Mutating a minibinder against an interleukin family protein

The target is an interleukin family protein from Acanthomorphata, or possibly one domain of it: MAPLSHLLSVLALFTLLAGTSSSPICNNRCCRFVESFPVRLRKLRHDFAQIKDFYEANDDLDSALLDQTVEDSIKSEFACQTIDSILDFYLKTILPKAAAGYPDDTADVKPHVLSIQEIFDQLRTDVTQCRNYFSCKKHFEIRNLTAAYDEMQNKGLFKAMGELDLFFNYIESYLASQRRV

The starting binder has 67 residues: NFERMIIEILAEIVKEMIKIAKEQTRELYKQLREDPDSGEIQSQINQKLEDLIALEDELARLQKELQ

Here is the predicted structure of the unmutated complex.
């Protein structure tokens, strides 16, 4: 019976909310940030899954914002600055427009965009506070994402939001390489 | 009908649980800023994010039943 199954699921969720936390191994904030990131990434991907179809349905561009030059930068010694630059681009240009620009039929999208924005804000803070831990280089110019976005005019937002999944993969790869051996 | 009414009530309960968990998560981030080295606060944040994933999945299942 469907109501009984759902009732049992909700009751199980009540008991799981009292669940245990894993023991921390790290003794500094930057190590803890790296160790905690897989859960934050899981939440980011969960939020993106809720909005993915909307942005993919409206993206018909062939060109990419996060292209091969960006991917090469992530794999280089400039990965930290590349991630910081991409975070800045999303936080200043893309996510505010995605959160604001849907008056008609996007009420279900907005809460997930705001959740991604909140996690990105915290991620940017962690990257900034942990620059020495990550051995960030002084400066590095990546592709001008703002200019490339502007050339896409009113279609750029859908392209940029659709590329969040790719960006999540970049961050995952980078932070996995930063785990202590 | 009765089954549909129960599902609607459960969906509202889950929505309230999500709201509370989001508020608790936001408060934990504030506490982390005041005590950045706390492994306990970090662990609690991670648990709340996992709880939110499970709650949001359950809400989606309940809402699909109402279509």
């Amino acid at each position: 019976m469907a109501p009984l199954s759902h009732l049992l699921s909700v009751l199980a969720l009540f008991t799981l909310l009292a669940g245990t936390s894993s023991s921390p191994i790290c003794n500094n904030r930057c190590c803890r940030f790296v160790e905690s990131f897989p859960v934050r990434l899981r939440k980011l991907r969960h939020d993106f899954a809720q909005i993915k179809d909307f942005y993919e349905a409206n993206d018909d561009l062939d060109s990419a914002l996060l292209d091969q030059t960006v991917e090469d930068s992530i794999k280089s010694e400039f990965a930290c600055q590349t991630i910081d630059s991409i975070l800045d681009f999303y936080l200043k240009t893309i996510l505010p427009k995605a959160a604001a620009g849907y008056p008609d039929d996007t009420a279900d999208v907005k809460p997930h965009v705001l959740s991604i924005q909140e996690i990105f804000d915290q991620l940017r803070t962690d990257v900034t506070q942990c620059r020495n831990y990550f051995s960030c280089k002084k400066h590095f110019e990546i592709r001008n994402l703002t200019a490339a976005y502007d050339e896409m005019q009113n279609k750029g937002l859908f392209k940029a939001m659709g590329e969040l999944d790719l960006f999540f993969n970049y961050i995952e790869s980078y932070l996995a390489s930063q785990r202590r051996v | 009908n009765f089954e549909r009414m129960i599902i609607e009530i459960l969906a509202e309960i889950v929505k309230e649980m999500i709201k509370i968990a989001k508020e608790q998560t936001r408060e934990l981030y504030k506490q982390l800023r005041e005590d950045p080295d706390s492994g306990e606060i970090q662990s609690q944040i991670n648990q709340k994010l996992e709880d939110l994933i499970a709650l949001e999945d359950e809400l989606a299942r309940l809402q699909k039943e109402l279509q």

Every structure here, and every gain, loss or tie in binding, is computed rather than measured.

Can a variant with D to N at position 51 out-bind the starting design? No, it is predicted to tie. On the binder's second helix, D51 only grazes target L16 and L17, while N51 rests against L16. Removing a charge beside these leucines seems to matter little, and the starting design remains the running best.

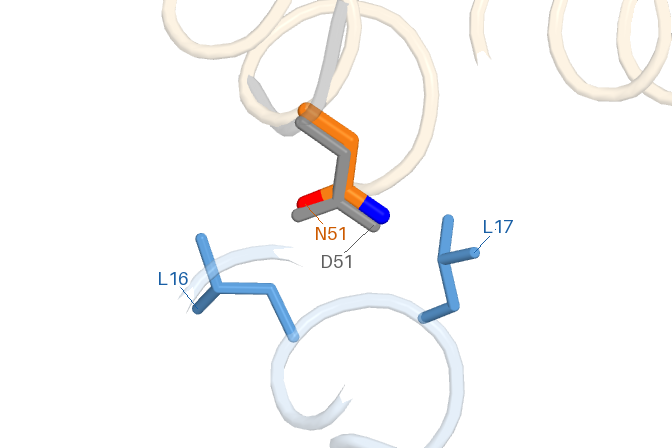
D to N at position 51, with the old side chain in gray, the new one in orange, and target L16 and L17 in blue. These views use one predicted model apiece and draw its polar contacts as dashes; only those that persist from model to model count as bonds in the text.

If the binder carried Y to F at position 29, E to M at position 56 and L to F at position 62, would it hold the target more firmly? No, less firmly, by prediction. Beforehand, binder Y29 lies against target Q122 and binder L62 against target H6, while binder E56 forms a salt bridge with target K43 and a hydrogen bond with target H46. The variant cannot be placed reliably on the target. Losing the carboxylate at 56 is a plausible cause, but the mutations are not separated here.

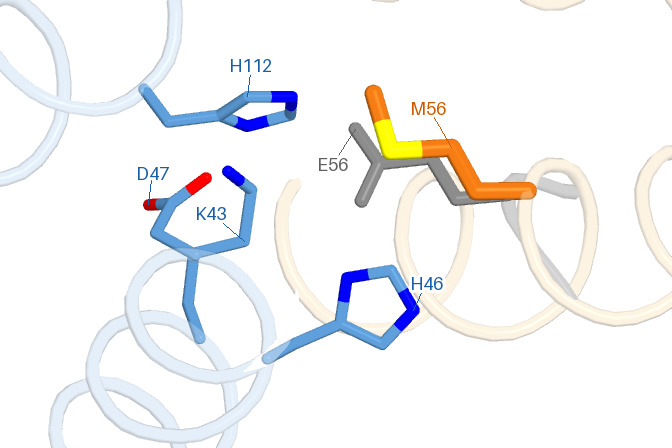
E to M at position 56, with target K43, H46, D47 and H112.

Does L to Q at position 62 impair binding? No, predicted binding is left intact, and the running best stands. Near the end of the second helix, glutamine leans on target H6 as leucine does. That histidine gains contact with binder I7 and loses it with binder E65, suggesting an adaptable patch that tolerates a polar neighbor.

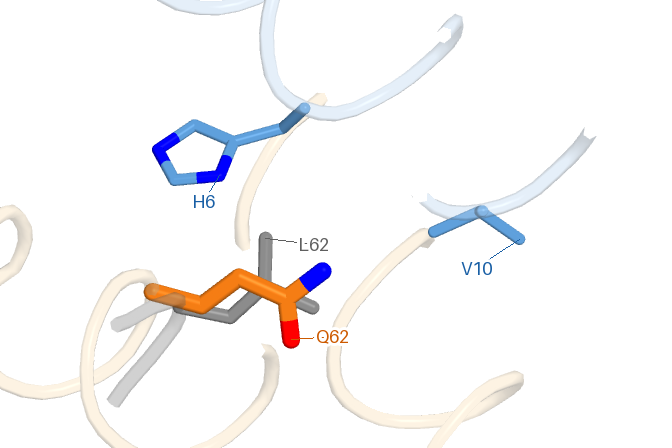
L to Q at position 62, with target H6 and V10.

Would I to L at position 6, A to L at position 54 and E to R at position 56 disrupt binding? Yes, predicted binding is severely disrupted, and no dependable complex emerges. Binder I6 and A54 only brush target P3 and L13, respectively. The charge reversal at 56 is the likeliest culprit, since arginine would repel target K43 where glutamate attracts it, though the other mutations may contribute.

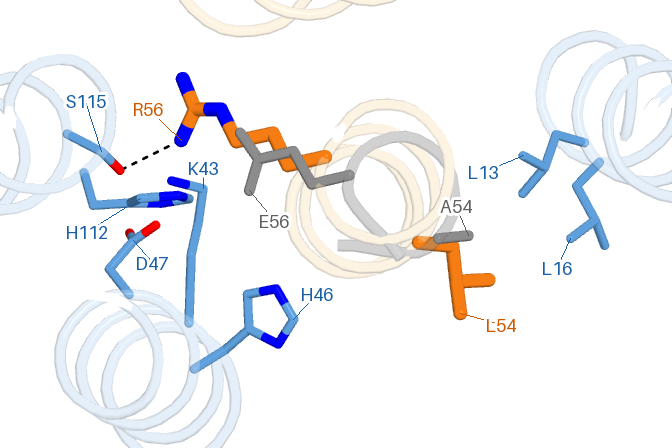
E to R at position 56 and A to L at position 54, with target residues including L13, K43, H46 and D47.

Which word fits binding with Y to F at position 29 alone: stronger or weaker? Stronger, by a wide predicted margin. This first-helix ring keeps its contact with target Q122 and adds target E118. Without the hydroxyl, it may sit more comfortably against the carbon portions of those side chains. Elsewhere, binder Q42 gains a hydrogen bond to target S36, and binder N46 bonds to that serine's backbone. This variant becomes the running best.

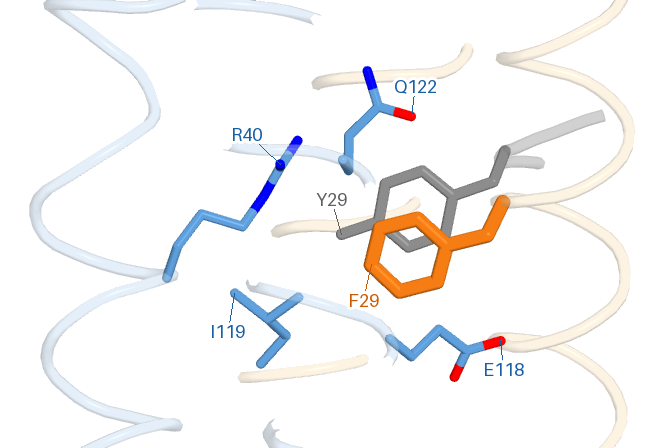
Y to F at position 29, with target R40, E118, I119 and Q122.

Can Q to R at position 42, E to L at position 50 and D to I at position 51 together beat the running best? No, the prediction is a tie, and none is kept. Binder R42 trades the hydrogen bond to target S36 for packing against target R32 and F33 and a salt bridge with target D126, but it approaches the target's positive R29 and R40. Binder L50 replaces a salt bridge to target R42 with packing, and binder I51 touches target L16 as well as L17. Gains and costs may cancel.

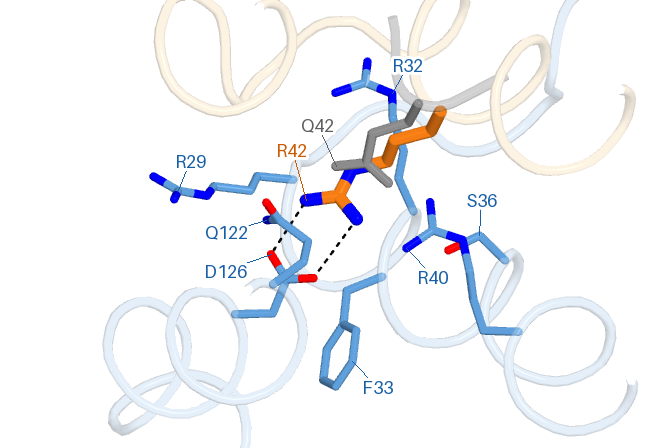
Q to R at position 42, with target R29, R32, F33, S36, R40 and D126.

With only Q to M at position 42, would the binder grip more firmly? No, the modelled grip is looser. Methionine, early in the second helix, still touches target S36 but lacks glutamine's hydrogen-bonding amide. Binder N46 also loses its hydrogen bonds to the target's S36 backbone and R40. In this setting, polar contacts appear to be given up for little in return.

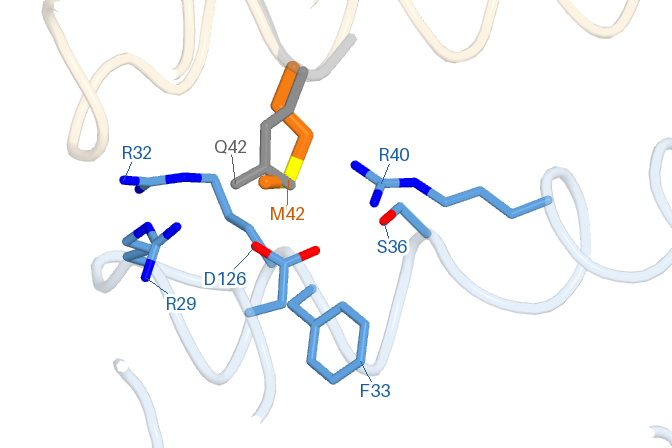
Q to M at position 42, with target R32, F33, S36 and R40.

Do L to N at position 10, L to N at position 49 and E to H at position 58 impair binding? Yes, predicted binding is badly impaired, with no trustworthy placement of the binder. In the starting structure, binder L10 contacts target H6 and L7, binder L49 lies along target R40 and K43, and binder E58 hydrogen-bonds to target H6. Polar asparagines probably replace leucine packing poorly, but no single mutation can be blamed.

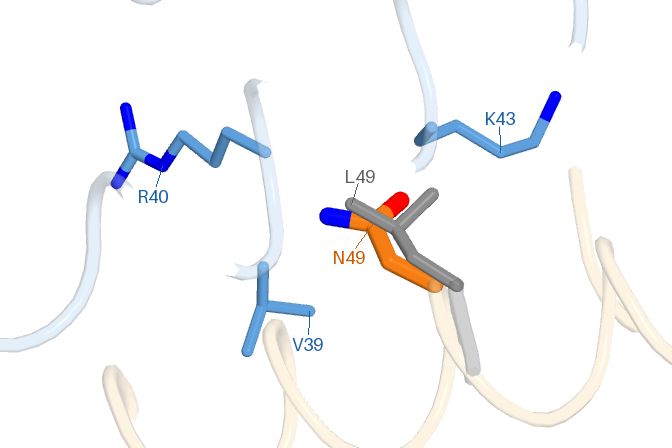
L to N at position 49, with target V39, R40 and K43.

Would E to K at position 34 disrupt binding? No, computed binding looks undisturbed. Neither side chain at this first-helix position makes a lasting contact with the target, which probably explains why a full charge reversal is tolerated. The mutation is not carried forward.

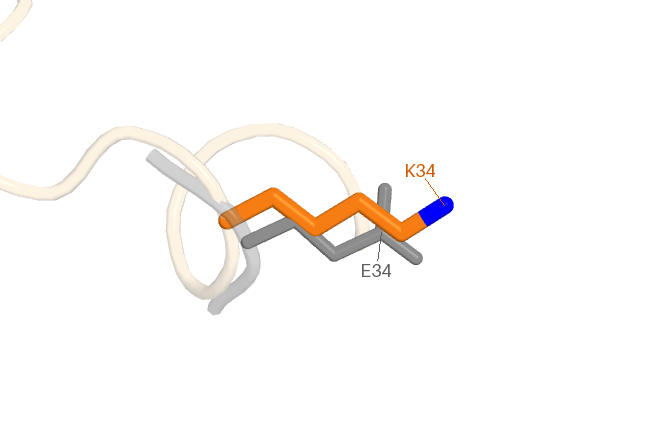
E to K at position 34, with no target residue near enough to draw.

Is binding stronger or weaker with E to D at position 3, F to L at position 29 and R to H at position 61? Much weaker, the prediction says, and the bound arrangement is uncertain. Beforehand, binder E3 rests on target P3, and binder R61 only skims target H6. Leucine may fail to cover target E118 and Q122 as the flat ring of binder F29 does, although its effect is not isolated.

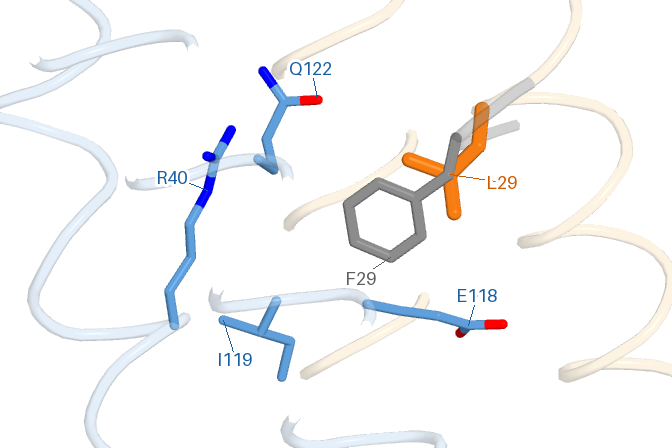
F to L at position 29, with target R40, E118, I119 and Q122.

Can a variant with K to S at position 22, Q to M at position 42 and E to L at position 50 out-bind the running best? Yes, it can, by a large predicted margin. Binder M42 now settles against target R32 and F33 in place of glutamine's bond to target S36. Binder L50 keeps contact with target V39 and packs against target R42 instead of pairing with its charge. Binder K22 hardly reaches target P111, and S22 makes no stable contact.

Since methionine at 42 is unfavorable alone, the gain apparently depends on one or both accompanying mutations. Nonpolar side chains may suit this stretch because the target's arginines offer long carbon stems beside its F33 and V39. All three mutations join F29 in the new running best.

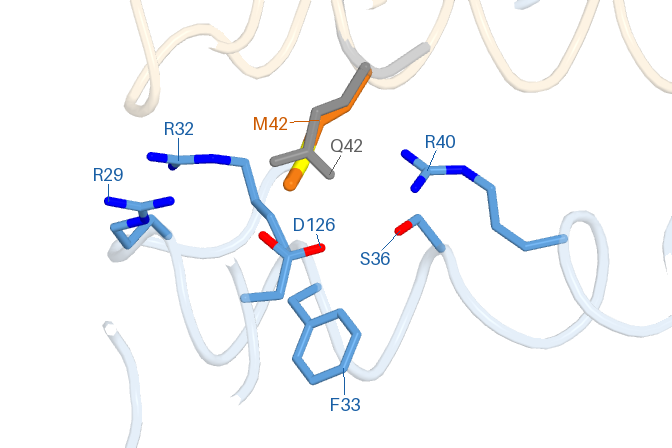
Q to M at position 42, with target R29, R32, F33 and S36.

Given E to S at position 56, D to N at position 57 and R to Q at position 61, would the binder hold on more firmly? No, it is expected to hold far less firmly. Serine cannot reproduce the salt bridge from binder E56 to target K43, and the hydrogen bonds from binder E56 and D57 to target H46 are put at risk. Binder R61 has little contact to lose. The acidic pair looks important, but no reliable structure of the variant confirms this.

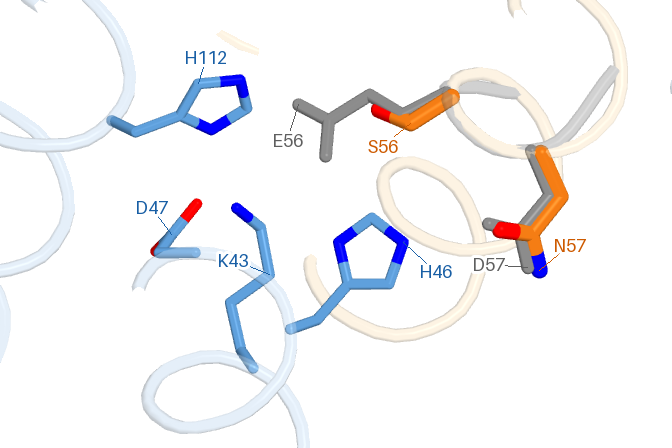
E to S at position 56 and D to N at position 57, laid onto the earlier design's pose, with target K43, H46, D47 and H112.

Does F to Y at position 29 impair binding? Yes, predicted binding is greatly impaired. Tyrosine still meets target E118 and Q122 but loses target I119, and binder M42 comes away from target R32 and F33. The only chemical difference is a hydroxyl, which seems to suit this site poorly and to unsettle packing on the other helix.

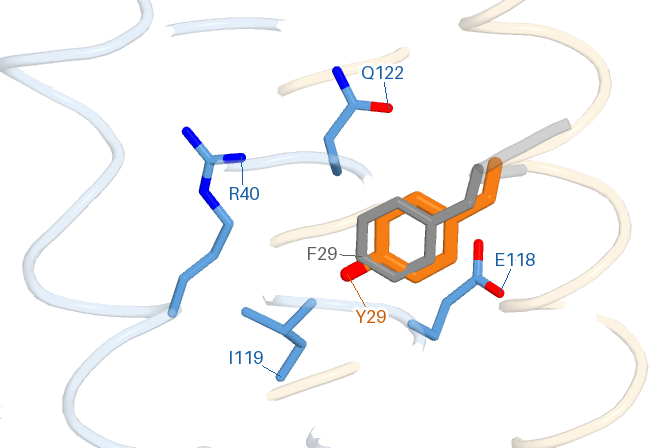
F to Y at position 29, with target R40, E118, I119 and Q122.

Would F to Y at position 29, M to V at position 42 and L to E at position 50 disrupt binding? Yes, modelled binding drops sharply. Binder Y29 again misses target I119, and the short V42 scarcely reaches target R32 and S36. Binder E50 restores the salt bridge to target R42, and binder M17 picks up target L13 and L17, without rescuing the variant. Tyrosine alone causes a large loss, so the cost of the other mutations is unclear.

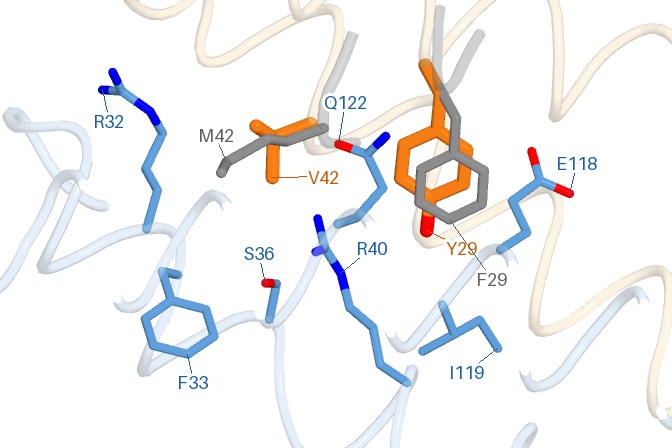
F to Y at position 29 and M to V at position 42, with target R32, F33, S36, E118, I119 and Q122.

Stronger or weaker: which describes binding after I to L at position 53? Far weaker, as computed. Both isomers touch target R42, K43 and H46 from the middle of the second helix, so the local contacts do not explain the loss. Farther off, binder M42 leaves target R32 and F33, and binder N46 loses its bond to the target's S36 backbone. Moving the side chain's branch point may alter how the helix seats.

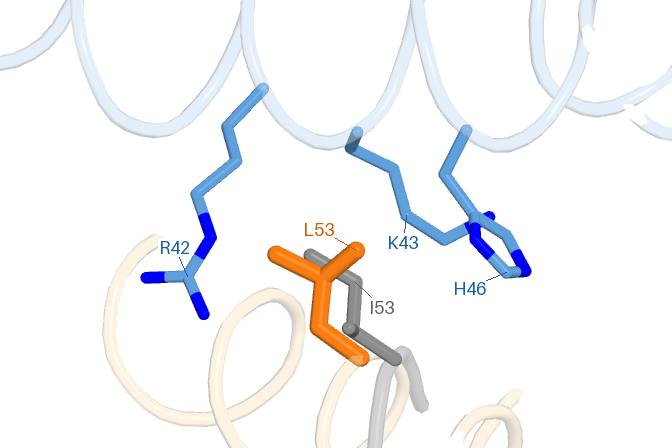
I to L at position 53, with target R42, K43 and H46.

Can I to L at position 13, R to Y at position 33 and D to E at position 37 together out-bind the running best? No, the variant is predicted to fall far short. Binder position 13 has little contact either way. In the binder's loop, E37 retains the backbone hydrogen bond to target R32 and adds contact with target R29. The clearest loss is the salt bridge from binder R33 to target E118, which tyrosine does not replace, making that mutation the leading suspect.

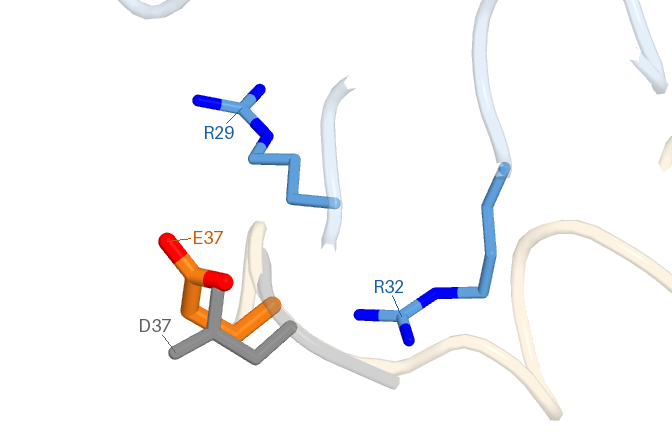
D to E at position 37, with target R29 and R32.

If it carried L to W at position 10, N to T at position 46 and D to S at position 57, would the binder hold more firmly? No, much less firmly in the prediction, and it shifts on the target. Binder T46 keeps target V39 but lacks asparagine's hydrogen bonds to target S36 and R40. Binder S57 no longer bonds to target H46, and the bulky W10 finds no steady partner. Binder M42 and L50 lose packing too, suggesting that the lost polar contacts help align the helix.

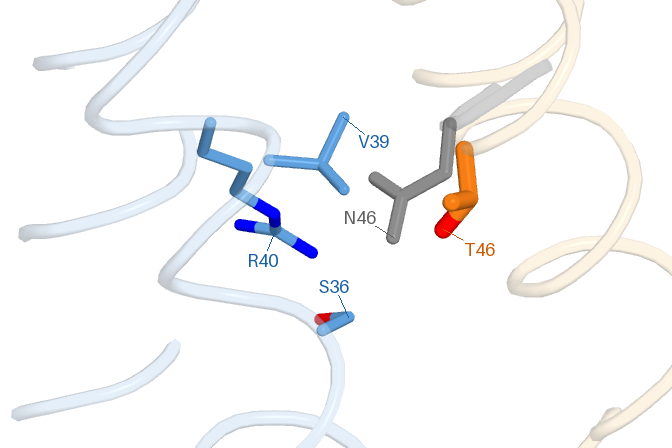
N to T at position 46, with target S36, V39 and R40.

Does G to A at position 39 impair binding? No, predicted binding is essentially unchanged. Near the start of the second helix, the added methyl group turns a glancing approach to target R32 into packing. There seems to be room for it but little benefit, and it is not kept.

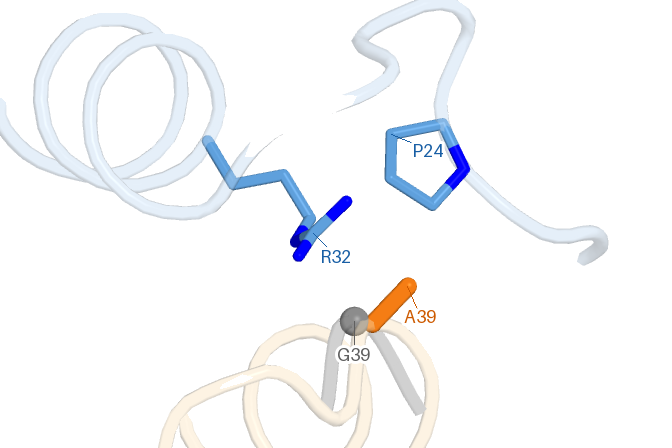
G to A at position 39, with target P24 and R32.

The best design overall combines K to S at position 22, Y to F at position 29, Q to M at position 42 and E to L at position 50, and it is predicted to bind far better than the start: NFERMIIEILAEIVKEMIKIASEQTRELFKQLREDPDSGEIMSQINQKLLDLIALEDELARLQKELQ

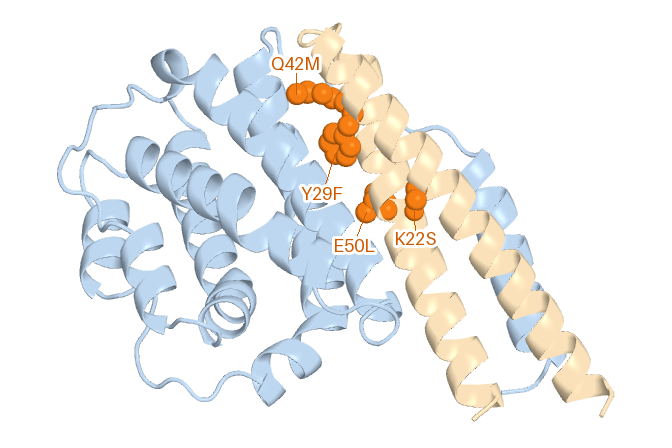
The final complex, with the target in pale blue, the binder in pale orange, and side chains that differ from the start as orange spheres.

The predictions most clearly favor phenylalanine at binder position 29, against target E118, I119 and Q122, and isoleucine at 53, against target R42, K43 and H46. Even their close relatives, tyrosine and leucine respectively, are costly. Methionine at 42 and leucine at 50 are favored in combination with serine at 22, laying nonpolar surface over target R32, F33, V39 and R42, whereas methionine without those partners is unfavorable.

Less directly, variants with several mutations support keeping the binder's acidic E56 and D57 near target K43 and H46, its N46 amide near target S36 and R40, its positive R33 opposite target E118, and its nonpolar L49 along target R40 and K43. Binder positions 34, 39, 51 and 62 tolerate the single mutations tried. The predictions argue against stripping the polar anchors, reshaping the closely fitted side chains, or assuming that an added contact means tighter binding.